# Shaping a nanobody against a GAK system XXXCH domain

A methionine sits on the helical face of this target, a flexible, oily side chain on a surface rich in aspartate and glutamate. The target is a GAK system XXXCH domain-containing protein from Oceanidesulfovibrio, possibly just one domain of it, and the binder is a 125-residue nanobody. All structures and outcomes here come from computation, and none has been measured.

Target sequence: MNFKQIKVLMDECFSGIEEKAKAGEMPALDDVNEFIRLVKRMSMFTRDEWADDFEDFNYMANQLHHAVNKGELGNAIQIVESLNEAQTYCHQSHRY

Starting nanobody: QVQLVESGGGSVQAGGSLRLSCAASGTTYKPYFMGWFRQAPGKEREGVAALDTRDGSTYYADSVKGRFTVSLDNAKNTVYLQMNSLKPEDTALYYCAATHIRIANVLNPVLYRYWGQGTQVTVSA

Predicted structure:
């Protein structure tokens, strides 16, 4: 599986997580686990120049897992909003 | 990785002032946000003040607004918290924190990746 394929799966998984958070609902833990797995796999293709950005992104994904696992809905929503903003900024800064 | 070192904590009587410093080192990039957080015994860590290092925008908890000022010295890569009109309820362990990414709530501690060890502030009645 190449970077492009992993990115598509990651974006689809995140879209489901974001839809729940925007609706004020807790994201499904299975979806968060899948998201973390895909982020980790995507980091294996990251160049050194992007490593810090992905490390911060991965940290935030793990924080989302913690918030969902503890039932902290407010934190989960803010983490998803922050991940969405981080993804948007990365696309604007690191175009293909 | 960012290393954060706080200083300037101490004991002061109510109505007094203290200035906290947080020196940031060990990074290729300046952090996107830097902030001050505090934790009193038996309480959860809470946001006190933060700033956006790109444009200088500042953010304050309602409980400290008008009394505390956060500022950045870019040349020294150091963030300050000027605390005036201190009250006993300001007694806490104060932490500096930083992140390299955009975050939805700059006063929510769960969104910050890097943390200092903390400096104690004690305000006597």
């Amino acid at each position: 599986m190449n970077f492009k394929q992993i990115k598509v799966l990651m974006d689809e998984c995140f879209s489901g997580i974001e839809e729940k958070a925007k609706a004020g609902e807790m994201p499904a833990l299975d979806d968060v686990n899948e998201f973390i797995r895909l982020v980790k796999r995507m980091s294996m293709f990251t160049r050194d120049e992007w490593a810090d950005d992905f490390e911060d992104f991965n940290y935030m994904a793990n924080q989302l897992h913690h918030a969902v696992n503890k039932g902290e809905l407010g934190n989960a929503i803010q983490i998803v909003e922050s991940l969405n903003e981080a993804q948007t900024y990365c696309h604007q800064s690191h175009r293909y | 990785q960012v290393q954060l070192v706080e200083s300037g904590g101490g004991s002061v009587q109510a109505g007094g002032s203290l200035r906290l410093s947080c020196a940031a080192s060990g990074t290729t990039y300046k952090p996107y946000f830097m902030g001050w957080f505090r934790q009193a015994p038996g309480k959860e860590r809470e946001g006190v003040a933060a700033l956006d290092t790109r444009d200088g925008s500042t953010y304050y908890a309602d409980s400290v607004k008008g009394r505390f000022t956060v500022s950045l010295d870019n040349a020294k890569n150091t963030v300050y918290l000027q605390m005036n009109s201190l009250k006993p309820e300001d007694t806490a362990l104060y932490y500096c924190a930083a992140t390299h990414i955009r975050i939805a709530n700059v006063l929510n501690p769960v969104l910050y990746r890097y943390w200092g060890q903390g400096t104690q502030v004690t305000v006597s009645a």

Numbering runs sequentially along each chain, without an antibody scheme. Below, residues numbered 49 to 90 are the target's, while 27 to 32 (CDR1) and 99 to 114 (CDR3) are the nanobody's.

At the start, CDR3 makes most of the contact. Its I101 and L111 lie against that methionine, target M60, while R102 and R113 pair with target acids. Each design is compared with the parent sequence, the best one so far.

## 1. Can Y112V go in without a predicted loss of binding?

No, binding likely drops. In CDR3, Y112 hydrogen-bonds to target Y59 through its backbone, and valine keeps that bond. Neighboring L111 loses its packing on target Q78, so the aromatic ring may help position the loop, though the contacts say little more.

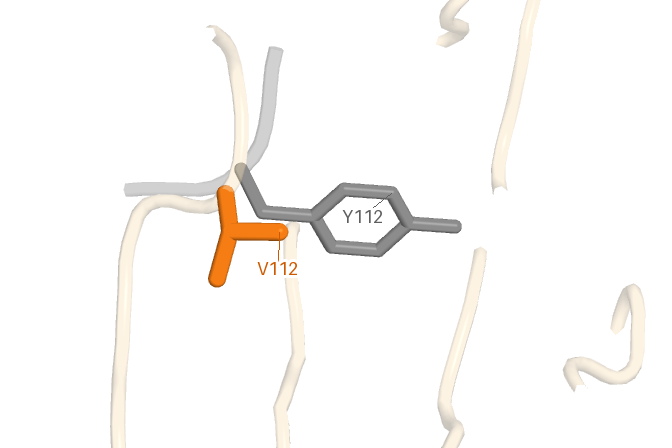
Y112V, with no target residue near enough to draw; in close-ups the old side chain is gray, the new one orange and the target's residues blue. These views use one predicted model apiece and draw its polar contacts as dashes; the text counts only contacts that most of the models share.

## 2. Is K30R with N105G expected to raise or lower affinity?

It is expected to raise it, and this design becomes the parent sequence. Neither lysine nor arginine at CDR1 position 30 holds a steady target contact. In CDR3, N105 rests on target Q78, which glycine only grazes. H100 picks up target D52, while I101 leaves M60 and A104 leaves Q78. Glycine may let the loop resettle, but neither substitution can be credited separately.

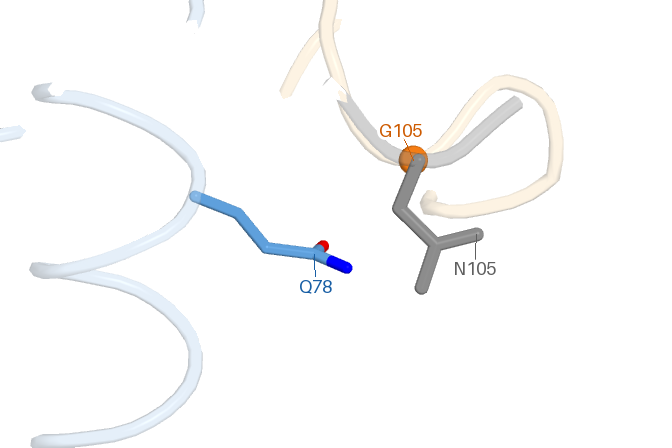
N105G beside target Q78.

## 3. What is the expected outcome of T99H with L111T?

Probably much weaker binding. In the parent's CDR3, T99 only brushes target D56, while L111 nestles against M60 and I79. The variant has no reliable pose to inspect. A smaller, more polar threonine plausibly covers that hydrophobic patch poorly, though the histidine could also contribute.

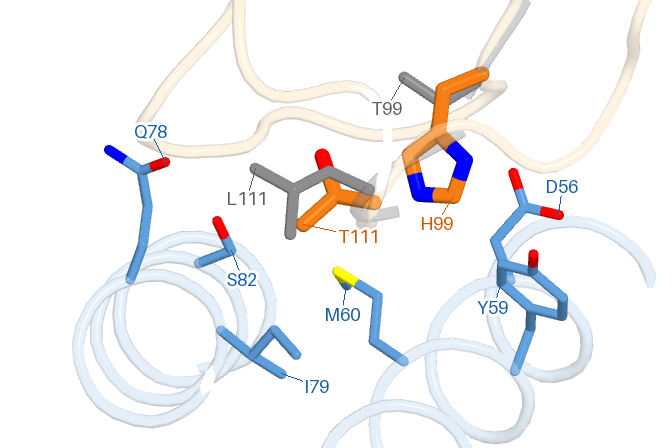
L111T and T99H with target D56, Y59, M60, Q78, I79 and S82.

## 4. Which way does A104V move predicted binding?

Neither way to speak of, so the parent sequence stays. Like alanine, valine at this CDR3 position leans on target E81 and makes a backbone hydrogen bond to S82. Y114 gains packing on target D56. The extra methyl groups seem to fit without adding much.

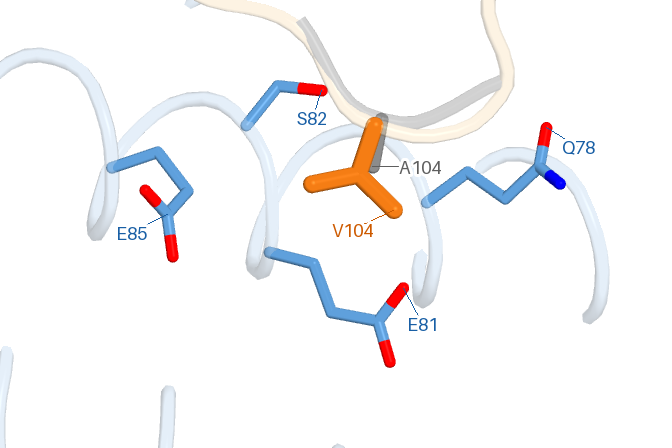
A104V among target Q78, E81, S82 and E85.

## 5. Up, down or flat: what is predicted for Y29H with L111R?

Down, a long way. In the parent, Y29 of CDR1 hydrogen-bonds to target D53, and L111 covers M60 and I79. The variant cannot be placed with confidence. Histidine lacks tyrosine's reach and arginine brings charge to an oily patch, so either could be responsible.

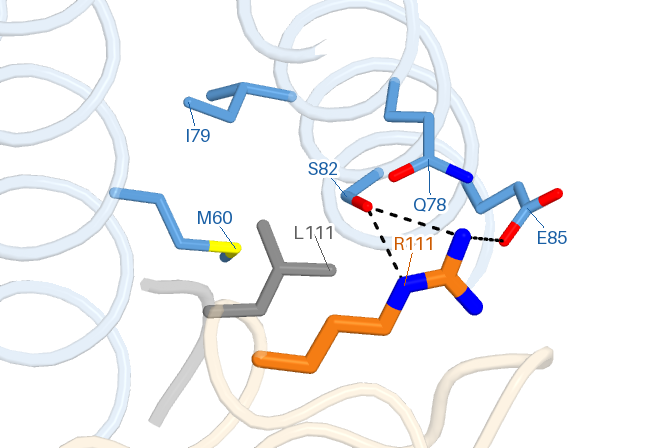
L111R with target M60, Q78, I79, S82 and E85.

## 6. Can Y114G go in without a predicted loss of binding?

Yes, binding should improve, and the substitution is carried forward. At the end of CDR3, Y114 hydrogen-bonds to target D56, whereas glycine makes no lasting contact. H100 trades packing on D56 for packing on D53, and R113 settles against E55. Removing the ring may give these neighbors room along the acidic helix, which would outweigh the lost bond.

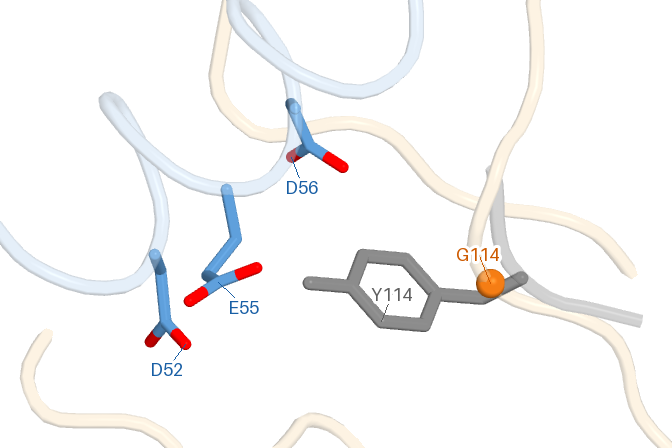
Y114G near target D52, E55 and D56.

## 7. Is I103L with V110D expected to raise or lower affinity?

It is expected to lower it sharply. Within the parent's CDR3, I103 sits on target S82, and V110 touches N75 while its backbone bonds to Q63. No dependable pose emerges for the variant. Aspartate adds negative charge near an acidic target and leucine branches differently from isoleucine, but their effects cannot be separated.

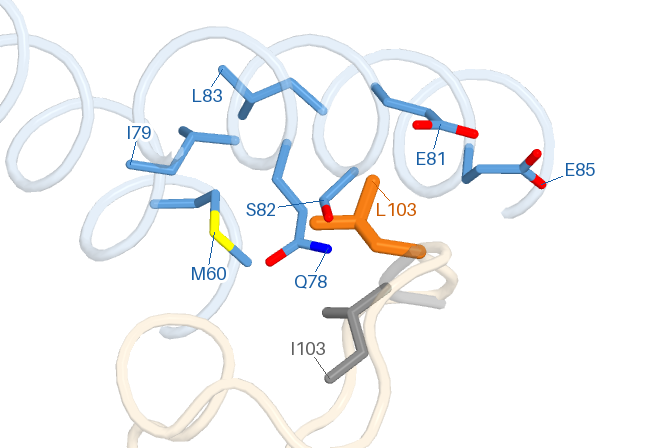
I103L laid onto the earlier design's pose, with target residues including M60, I79 and S82.

## 8. What is the expected outcome of L111F with Y112F?

Probably a large loss of binding. F111 keeps leucine's contacts with target M60, Q78 and I79 and adds S82, but F112 loses the backbone bond to Y59. Farther away, H100 gives up its packing on D52 and D53 and its backbone bond to D56. Although Y29 and R102 gain contacts, the bulkier residue at 111 may be levering the loop out of place.

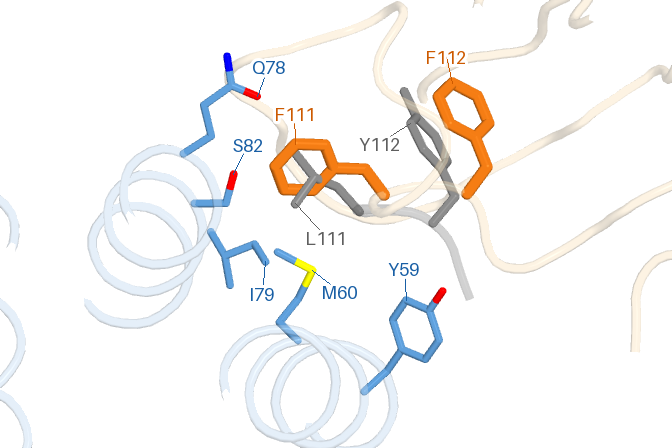
L111F and Y112F with target Y59, M60, Q78, I79 and S82.

## 9. Which way does T99N with H100W move predicted binding?

Steeply downward. In the parent, CDR3 residues T99 and H100 both hydrogen-bond to target D56. Asparagine scarcely reaches it, and tryptophan keeps the backbone bond but loses histidine's side-chain bond and its packing on D53. A new salt bridge from R113 to target D52 does not compensate. The aspartate appears to favor compact, well-placed hydrogen-bond donors.

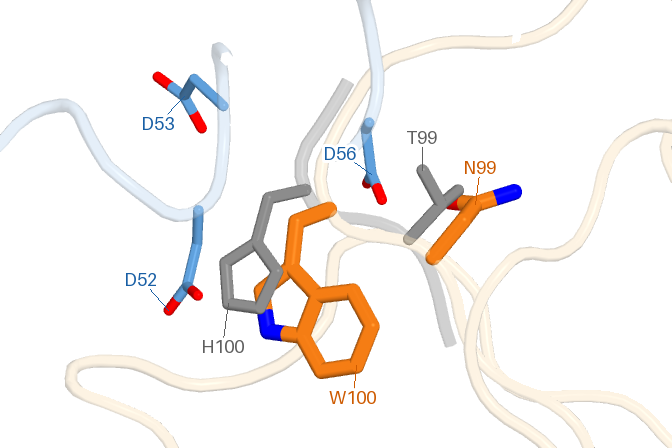
H100W and T99N facing target D52, D53 and D56.

## 10. Up, down or flat: what is predicted for Y29L with L111F?

Far down. The parent's Y29 lies against target W50 and bonds to D53, while L111 contacts M60, Q78 and I79. The variant's pose is too uncertain to read. Leucine cannot make tyrosine's hydrogen bond, and phenylalanine at 111 again appears in a poor design, though again with a second substitution.

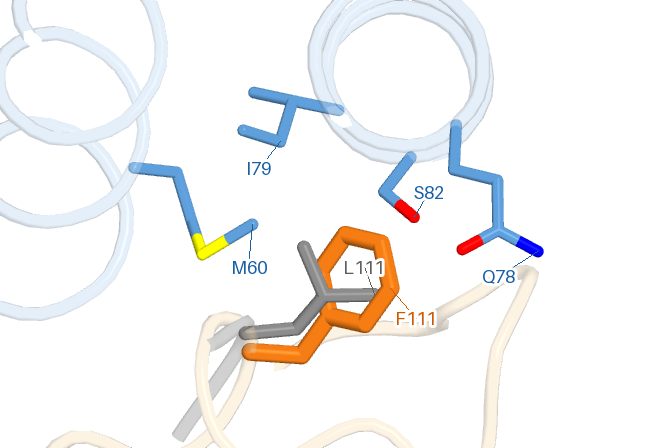
L111F against target M60, Q78, I79 and S82.

## 11. Can A104V and G105S go in without a predicted loss of binding?

Yes, binding should improve, and both join the parent sequence. V104 keeps the backbone bond to target S82 and shifts its packing from E81 to E85. Serine rests on Q78, which glycine hardly reached. V110 gains target I79 as L111 releases Q78. Since A104V alone was neutral in an earlier parent, the benefit may come from serine or from the pairing.

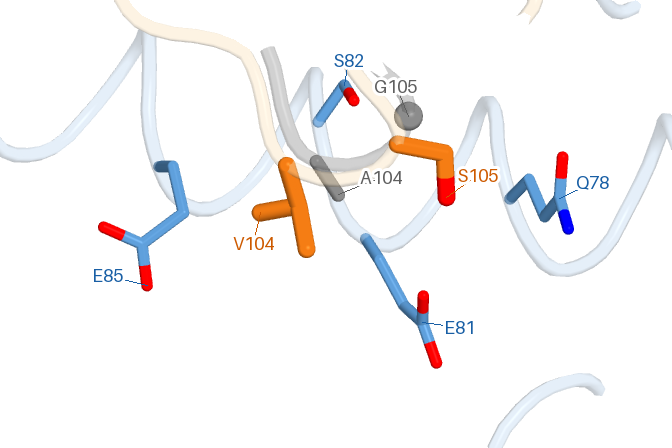
A104V and G105S along target Q78, E81, S82 and E85.

## 12. Is Y32F with I101L expected to raise or lower affinity?

It is expected to raise it, and both are kept. In CDR1, phenylalanine meets target Y89 as tyrosine did. In CDR3, leucine retains isoleucine's contacts with D53, D56, F57 and A86 but leaves M60. R102 gains a backbone-to-backbone bond with target A86 and V104 packs on S82, while T99 loses its bond to D56. The loop may sit more snugly, through either substitution or both.

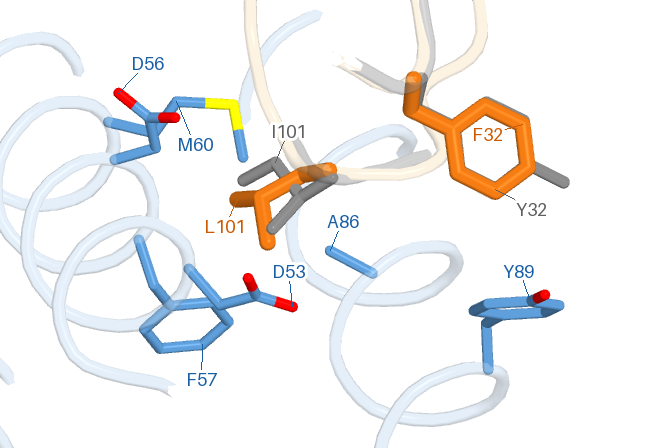
I101L and Y32F with target D53, D56, F57, M60, A86 and Y89.

## 13. What is the expected outcome of Y29N with R113I?

Probably greatly diminished binding. Asparagine loses Y29's hold on target W50 and D53. In CDR3, R113 lies along E55, D56 and Y59 and forms a salt bridge with D56, whereas isoleucine keeps only Y59. H100 also loses contacts with the aspartates. Together, the substitutions seem to loosen the acidic end of the site, despite small gains at L101 and S105.

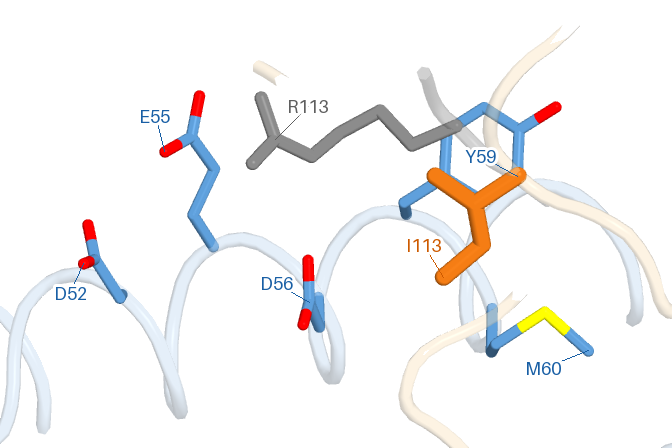
R113I with target D52, E55, D56, Y59 and M60.

## 14. Which way does H100R with R102N move predicted binding?

Downward. R100 gains a salt bridge with target D53 but loses histidine's side-chain bond to D56, and Y29 no longer bonds to D53. N102 still packs on target E85 and Y89, but its link to E85 changes from a salt bridge to a hydrogen bond. Moving the positive charge along CDR3 apparently costs more than it earns, perhaps partly because R100 competes with Y29.

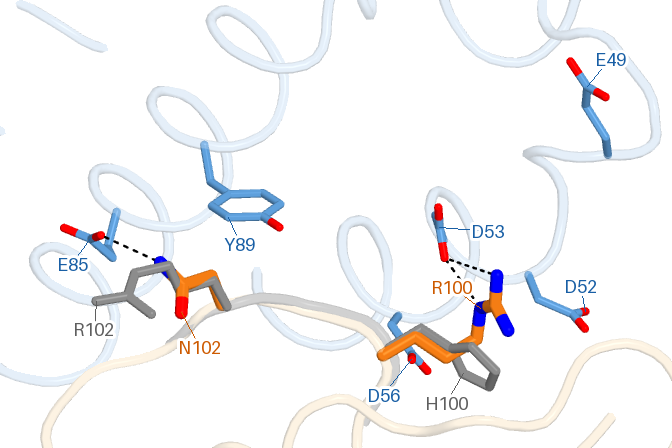
R102N and H100R with target residues including D53, D56, E85 and Y89.

## 15. Up, down or flat: what is predicted for Y29N with Y112D?

Down, by a wide margin. The parent's Y29 engages target W50 and D53, and the backbone of Y112 bonds to Y59. The variant yields no trustworthy pose. Both rings give way to short polar groups, and the aspartate may also be repelled by the target's acids.

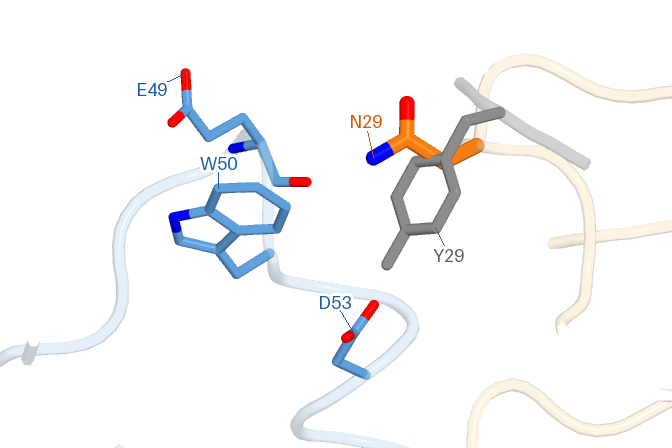
Y29N laid onto the earlier design's pose, near target E49, W50 and D53.

## 16. Can R113W go in without a predicted loss of binding?

No, binding likely drops a great deal, and here a single substitution is responsible. Arginine stretches across target E55, D56 and Y59 and pairs its charge with D56. The tryptophan variant has no convincing pose, but a rigid, neutral ring would be expected to replace neither the charge nor the flexible reach.

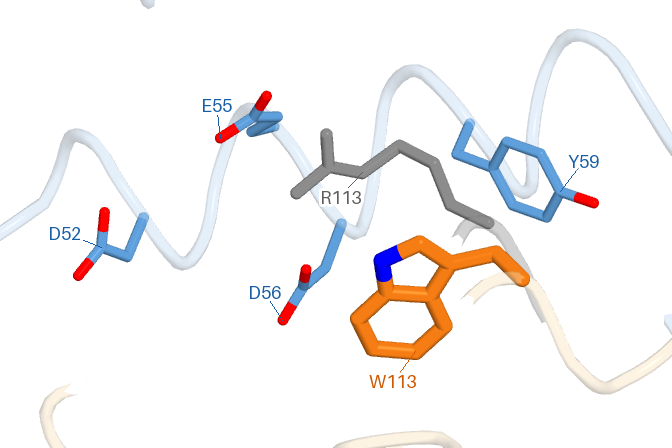
R113W beside target D52, E55, D56 and Y59.

## 17. Is Y29F with N108F expected to raise or lower affinity?

It is expected to lower it greatly. F29 lacks the hydroxyl and no longer holds target W50 or D53. In CDR3, N108 hydrogen-bonds to N75 and Q78, whereas phenylalanine only packs against them and G74. The pose shifts: L101, R102 and S105 find new contacts, but F32 leaves Y89 and H100 leaves D52 and D53. The lost polar groups may have kept the nanobody aligned.

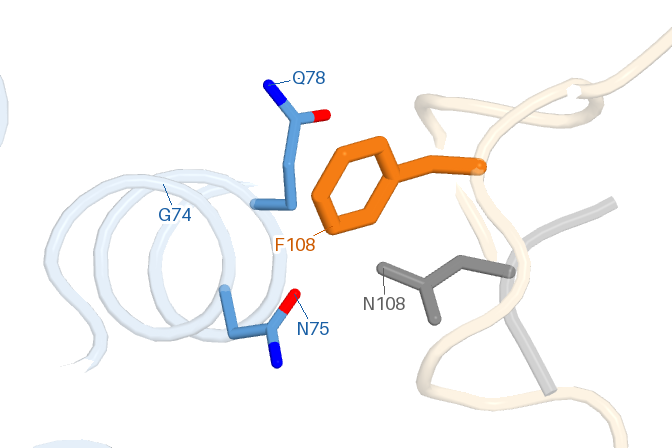
N108F with target G74, N75 and Q78.

## 18. What is the expected outcome of T27D with T28V?

Probably much poorer binding. Both CDR1 threonines only skim target D52, and their replacements make no steady contact. Yet Y29 loses its bond to D53, and H100 comes off D52 and D53. Charge repulsion from the new aspartate or a reshaped loop could explain this, which suggests that even peripheral residues matter.

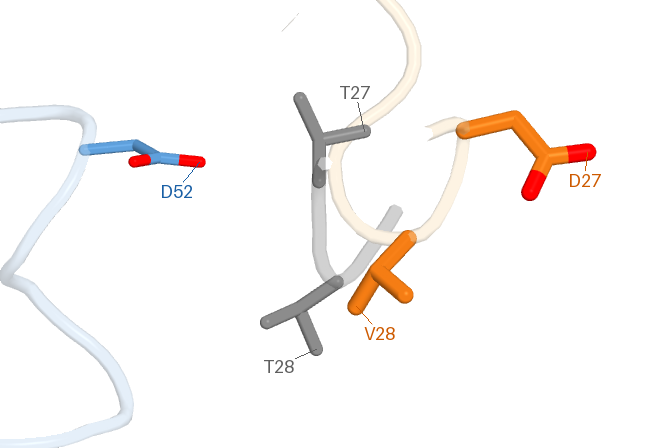
T28V and T27D near target D52.

## 19. Which way does L101K move predicted binding?

Sharply downward. Lysine keeps leucine's contacts with target D53, D56, F57 and A86, and adds M60, a salt bridge to D53 and a bond to the A86 backbone. However, F32 loses Y89, H100 loses D53, and R102 loses its backbone bond to A86. Placing a charge beside F57 and M60 probably carries a desolvation cost, and the neighbors are disturbed as well.

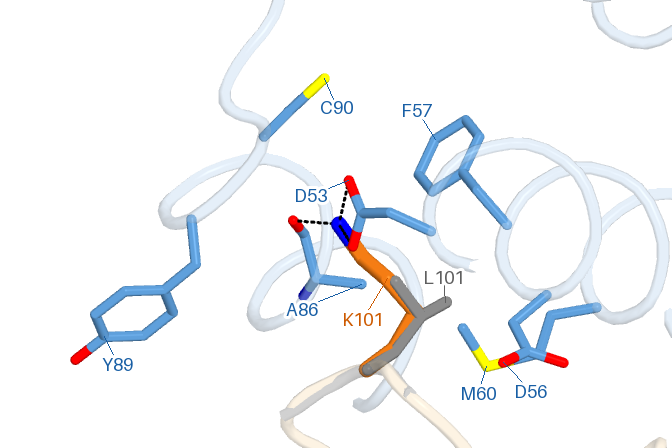
L101K among target residues including D53, F57, M60 and A86.

## What this target wants

The best overall is design 12, which carries K30R, Y32F, I101L, A104V, N105S and Y114G. It is predicted to bind far better than the starting nanobody, with a confidently modelled interface.

Final nanobody: QVQLVESGGGSVQAGGSLRLSCAASGTTYRPFFMGWFRQAPGKEREGVAALDTRDGSTYYADSVKGRFTVSLDNAKNTVYLQMNSLKPEDTALYYCAATHLRIVSVLNPVLYRGWGQGTQVTVSA

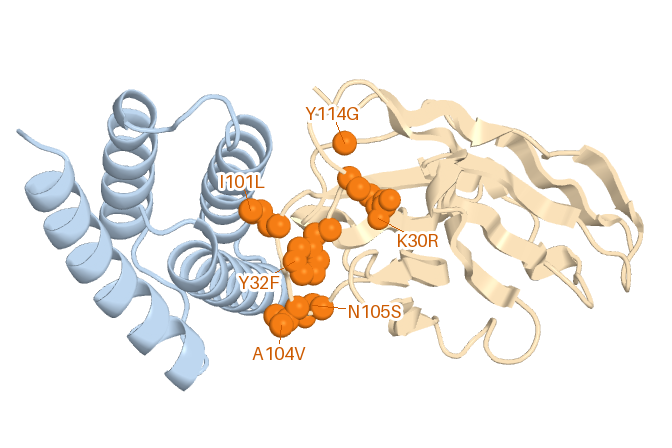
The final complex, with the target pale blue, the binder pale orange and side chains that differ from the start as orange spheres.

At the center, the predictions favor medium-sized aliphatic side chains: binder L101 against target F57 and A86, I103 on M60 and S82, V110 on I79, and L111 on M60 and I79. Around them, they favor precisely placed polar groups: Y29 for target D53, H100 and R113 for D56, R102 for E85, and N108 for N75 and Q78. They also favor aromatic rings at 32 and 112, valine and serine at 104 and 105, and glycine at 114.

The clearest things to avoid, each tested alone, are lysine at 101, tryptophan at 113 and valine at 112. Every design that replaces Y29 or L111, or adds an aspartate, is also predicted to bind far worse, although those substitutions always come in pairs. Overall, the predictions favor keeping the center hydrophobic and modest in bulk, with positive charge at the edges where the target's acids can meet it.